# Nanobody mutations against an archaeal DNA-binding protein

The site on this archaeal DNA-binding protein posed a mixed chemical problem. Its helices presented leucines, an isoleucine and a tyrosine, while amides and charges of both signs lay alongside them and in an adjoining loop. A binder had to cover greasy surface without stranding polar groups.

Target sequence: MSEMTEEGEEGNASAYEKALEEARKERIAELQRRETLKQLLEPAAYERLANIRAASPQTYQQLASLVIYLYQNGQLRGKLSEEALQQLIGKIVSNRRETKITRISK

Starting nanobody (VHH): QVQLQESGGGLVQPGGSLRLSCTASESTSSIFVMGWYRQISGKERELVARISLIDDRIDYSDSVKGRFTITRDNTKNTVYLQMNSLKRGDTAVYYCNAGLVGGSGPKEIWGQGTQVTVSS

All structures and binding changes came from computational prediction, with no laboratory measurement. Numbering runs sequentially along each chain, not by an antibody scheme. Each mutant was built on the current lead, initially the starting nanobody, and compared with it.

Mutant 1. Predicted binding was examined for S30R with G103S, and the result was a gain. In CDR1, Ser30 had only rested against the target's Asn95, whereas the longer, positive arginine hydrogen-bonded to it and formed a salt bridge with the target's Glu98. Position 103 in CDR3 stayed marginal. The arginine was the likelier contributor, though it was not isolated, and both mutations were kept.

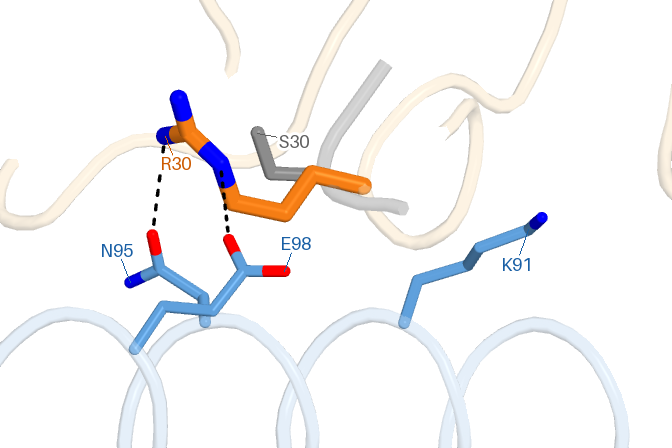
S30R beside target Lys91, Asn95 and Glu98, with the old side chain in gray, the new one in orange and target residues in blue. In every panel, a dashed line is a polar contact in that particular model; only those that persist from model to model count as bonds in the text.

Mutant 2. Given F32Y, D55S and V101N, the model expected greatly diminished binding. Phe32 had lain against the target's Leu66, Tyr69 and Leu70, and Val101 against its Lys91, Ile92 and Asn95, while Asp55 had no steady partner. Adding polar groups to two greasy contacts may have been costly, but the mutant could not be placed reliably.

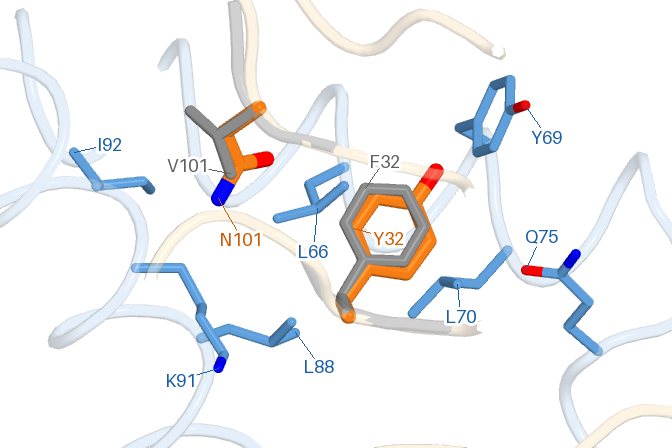
F32Y and V101N laid onto the earlier pose, with target Leu66, Tyr69, Leu70 and Ile92.

Mutant 3. The binder bearing R50Q was predicted to engage the target about as tightly as the current lead. Arg50 in CDR2 had hydrogen-bonded to the target backbone at Asn73 and Gly74, and the shorter glutamine only grazed that loop. Those bonds apparently added little net benefit. Arg50 stayed.

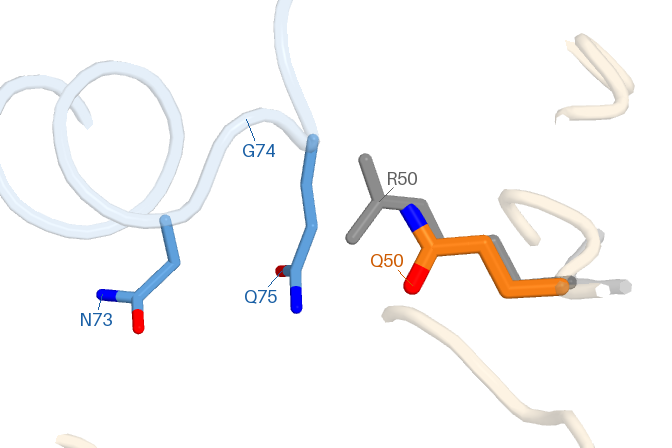
R50Q beside target Asn73, Gly74 and Gln75.

Mutant 4. In the modelled complex, I54Y was an affinity-enhancing change. Ile54 in CDR2 had contacted the target's Ala84, Gln87, Leu88 and Lys91. Tyrosine instead lay among target Leu70, Leu80 and Leu88 and hydrogen-bonded to the backbone of Gln75. A ring with a polar tip seemed to suit this junction of leucines and loop, and it was carried forward.

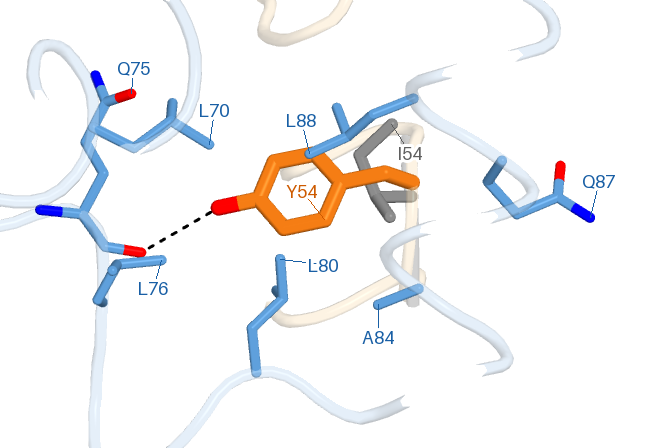
I54Y with target Leu70, Gln75, Leu80 and Leu88.

Mutant 5. With R30Y, recognition of the target was predicted to continue essentially unaltered. Tyrosine gave up the hydrogen bond to target Asn95 and the salt bridge to Glu98 but still lay against both, suggesting that covering them could serve as well as charge pairing. Arg30 was retained.

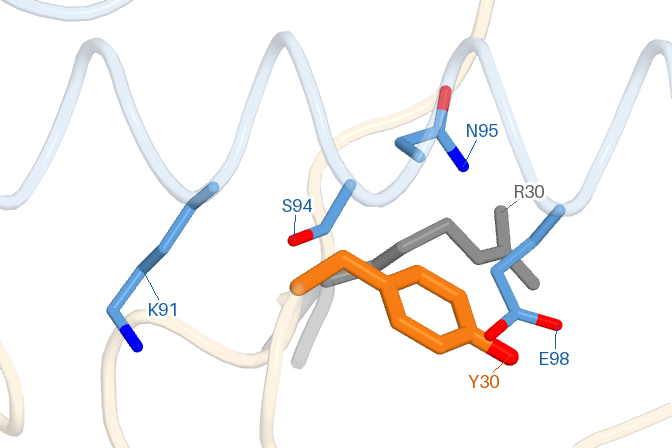
R30Y near target Ser94, Asn95 and Glu98.

Mutant 6. Once F32L and R57F were introduced, binding was expected to decrease sharply. Leu32 kept the target's Leu66 and Tyr69 but no longer reached Leu70. Phe57 still leaned on target Arg77, now without opposing like charges. Poorer filling of the hydrophobic patch was the more plausible cause, although neither mutation was tested alone.

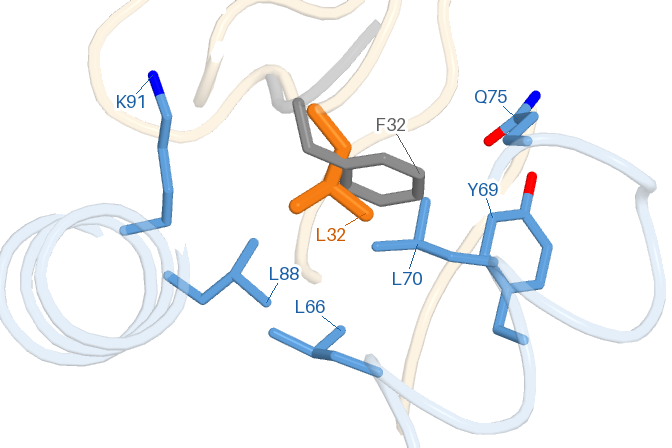
F32L facing target Leu66, Tyr69 and Leu70.

Mutant 7. For I31P, the computed result was a loss of binding. The backbone hydrogen bond from position 31 to target Lys91 survived, but the binder's Thr28, Ser29 and Arg30 lost theirs to target Lys91, Glu98 and Asn95, respectively. Proline's restricted backbone may have distorted CDR1.

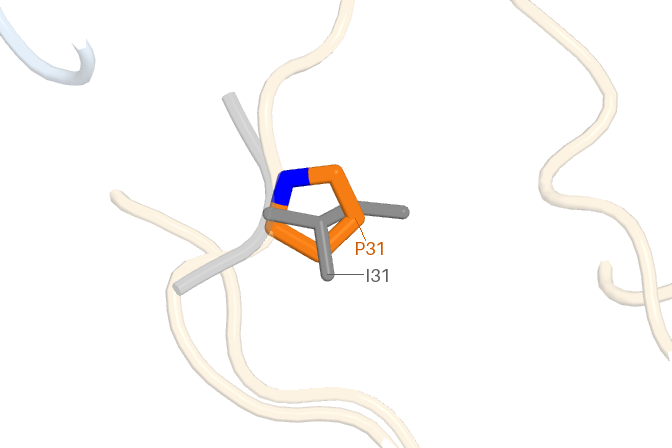
I31P, with no target residue close enough to be drawn.

Mutant 8. Given R30T, Y54V and P106I, the model expected far weaker binding. The mutations shortened the side chains that had reached the target's Glu98 and its leucine cluster, and replaced the CDR3 proline lying on its Leu66 and Tyr69. No dependable pose emerged, so the cost could not be apportioned.

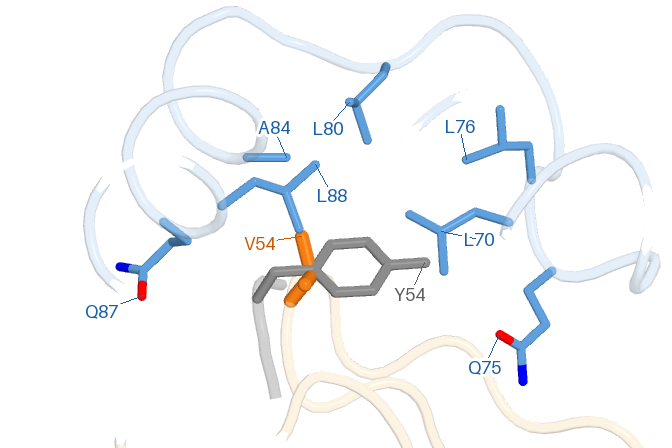
Y54V with target Leu70, Leu80 and Leu88.

Mutant 9. The binder bearing S29R, L53I and S103T was predicted to engage the target much less tightly. Ser29 had hydrogen-bonded to target Glu98, while Leu53 and Ser103 had only brushed the surface. The model found no convincing placement, and these modest contacts did not explain so large a drop.

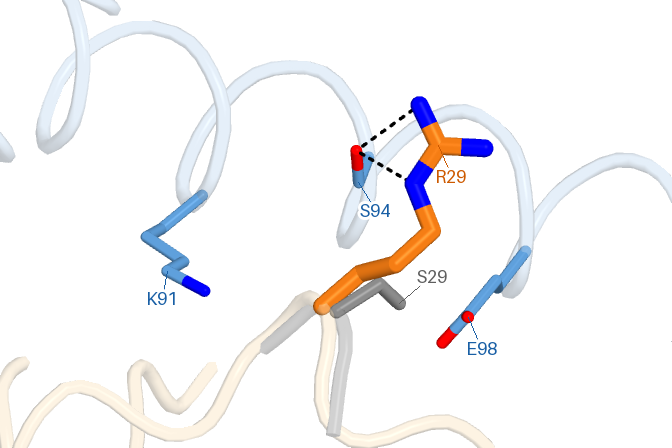
S29R near target Lys91, Ser94 and Glu98.

Mutant 10. S27H with R57H was computed to be roughly affinity-neutral. Position 27 had no steady target contact before or after. His57 exchanged a like-charge approach to target Arg77 for a hydrogen bond, a seemingly favorable trade that brought no clear net gain. Neither mutation was kept.

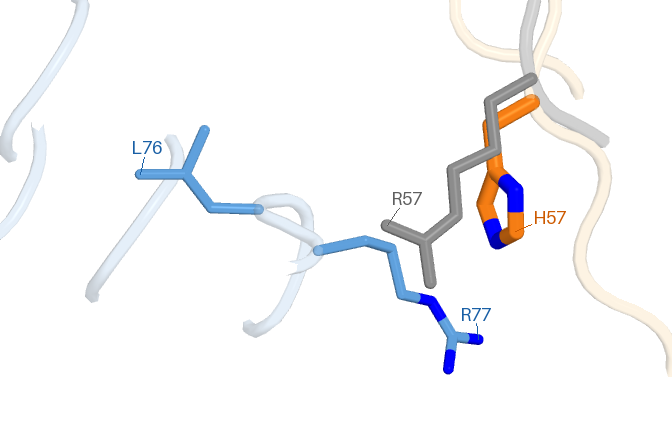
R57H beside target Leu76 and Arg77.

Mutant 11. With I31F, recognition of the target was predicted to improve. Position 31 still met the target only through its backbone bond to Lys91, and neighboring CDR1 residues actually lost contacts, so the contacts did not explain the gain. The ring may have supported the loop's shape. Phe31 joined the current lead.

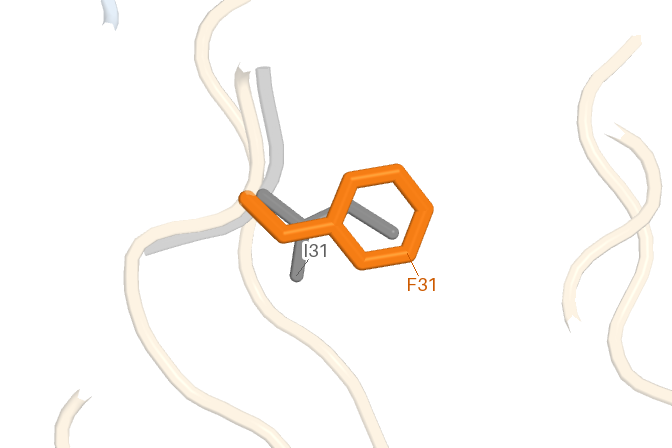
I31F, with no target residue near enough to be shown.

Mutant 12. Once V33I, R57W and G102T were introduced, binding was expected to increase. Ile33 pressed against target Gln75, which valine had only grazed. Trp57 lost a backbone hydrogen bond to target Arg77 but removed the like-charge approach and spread across Gln75 and Arg77, plausibly because a broad ring suits flat amide and guanidinium groups. Position 102 remained peripheral. All three were kept and shared the credit.

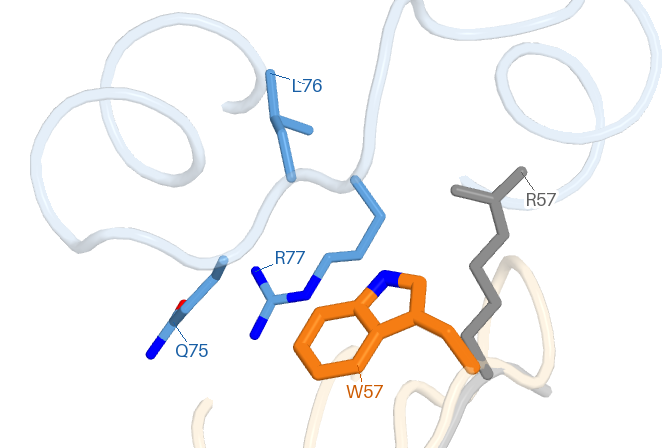
R57W against target Gln75, Leu76 and Arg77.

Mutant 13. For R30I, Y54V and T102K, the computed result was a large loss. Ile30 could not hydrogen-bond to target Asn95, and Val54 lost the target's Leu70, Leu80 and Gln75. Lys102 scarcely reached the target. Weakening the CDR1 and CDR2 contacts together probably mattered.

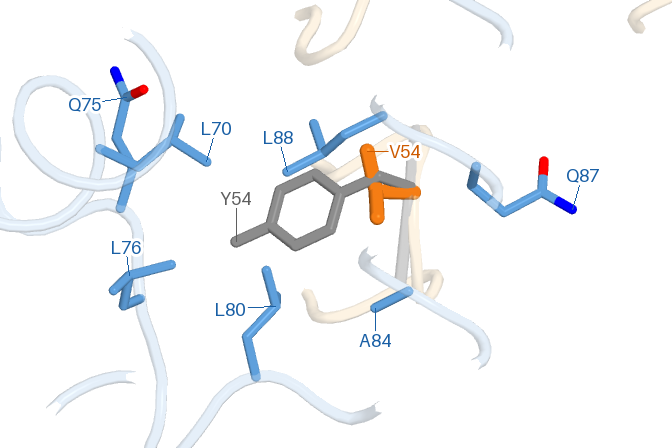
Y54V among target Leu70, Leu80, Ala84, Gln87 and Leu88.

Mutant 14. Given Y54F and P106G, the model expected diminished binding. Phe54 kept the target's leucine cluster but lacked a hydroxyl for the Gln75 backbone. Gly106 left target Leu66, barely met Tyr69 and probably made CDR3 more flexible. Either mutation could have been responsible.

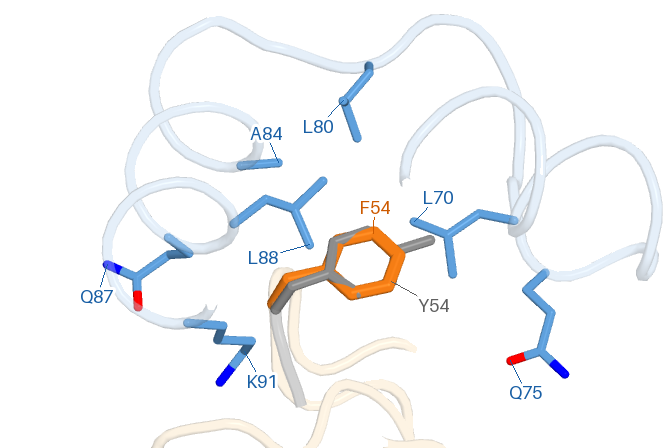
Y54F with target Leu70, Gln75, Leu80 and Leu88.

Mutant 15. The binder bearing I33Y was predicted to engage the target less tightly. Tyrosine still contacted target Gln75, but the binder's Arg50, Tyr54 and Trp57 lost contacts with target Gly74, Ala84 and Gln75, respectively. The larger ring may have crowded CDR2.

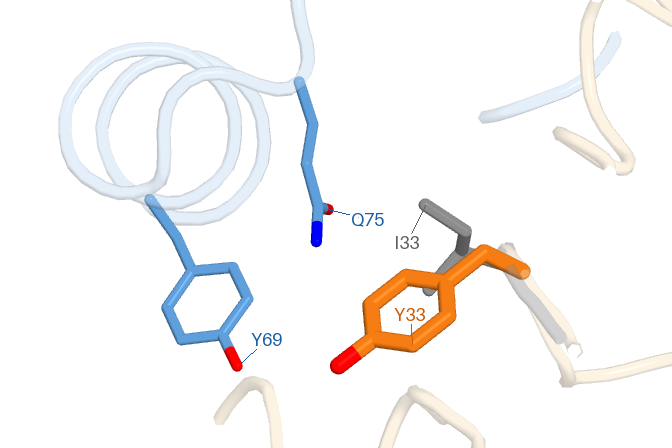
I33Y beside target Tyr69 and Gln75.

Mutant 16. Y54I with T102S was computed to be about affinity-neutral. Ile54 held the target's Ala84 and Leu88 but lost Leu70, Leu80 and the Gln75 bond, while position 102 stayed marginal. The contacts did not explain this parity, which suggested that tyrosine's advantage depended on the surrounding sequence. The current lead stood.

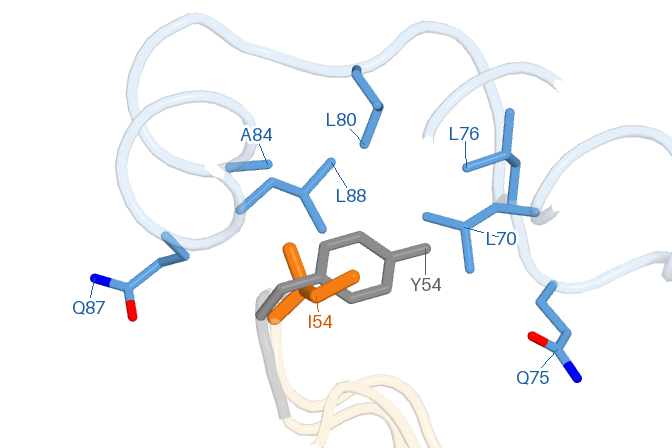
Y54I with target Leu70, Leu80, Ala84 and Leu88.

Mutant 17. With W57R, V101Q and S103Y, recognition of the target was predicted to deteriorate severely. Arg57 regained its backbone bond to target Arg77 but left Gln75. Polar Gln101 lost the target's Leu66 and Lys91, and Tyr103 made only glancing contact. Reduced packing at both 57 and 101 was a plausible cause.

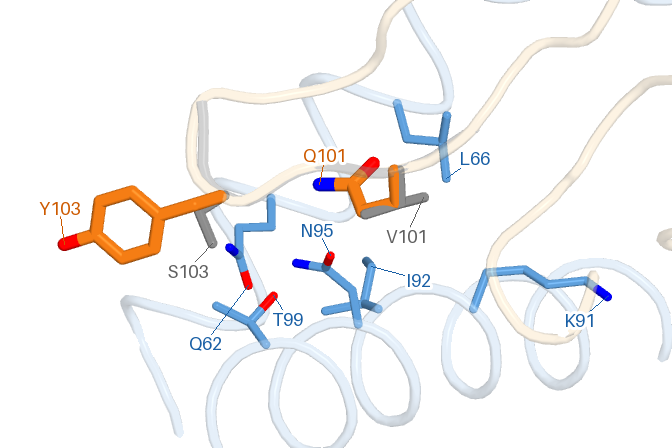
V101Q and S103Y near target Gln62, Leu66, Ile92 and Asn95.

The best design was mutant 12, carrying S30R, I31F, V33I, I54Y, R57W, G102T and G103S. It had a confidently modelled interface and far better predicted binding than the starting nanobody.

Final sequence: QVQLQESGGGLVQPGGSLRLSCTASESTSRFFIMGWYRQISGKERELVARISLYDDWIDYSDSVKGRFTITRDNTKNTVYLQMNSLKRGDTAVYYCNAGLVTSSGPKEIWGQGTQVTVSS

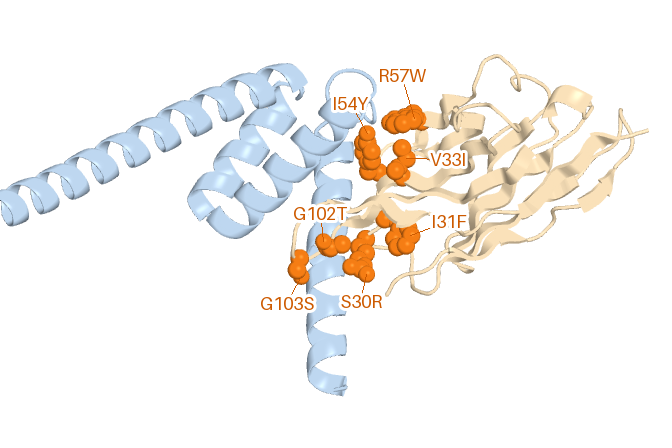
The final complex, with the target in pale blue, the binder in pale orange and side chains that differ from the start as orange spheres.

The predictions favored covering the target's Leu66, Tyr69, Leu70 and Ile92 with the binder's nonpolar Phe32, Val101 and Pro106. Every mutant that altered these fared worse, though each carried other mutations too. At binder position 54 they favored tyrosine, which joined the leucine cluster to the loop backbone. Isoleucine was tolerated in one later mutant, whereas valine appeared only in large predicted losses.

Along the polar edge, they favored Ile33 and Trp57, introduced together, against target Gln75 and Arg77, with the binder's Asp59 supplying a salt bridge to Arg77 throughout, untested by mutation. Position 30 suited a large side chain, arginine or tyrosine, over target Asn95, and position 31 suited phenylalanine. The predictions argued against proline at 31 and tyrosine at 33 and, less directly, against polar side chains at 101 or any departure from phenylalanine at 32.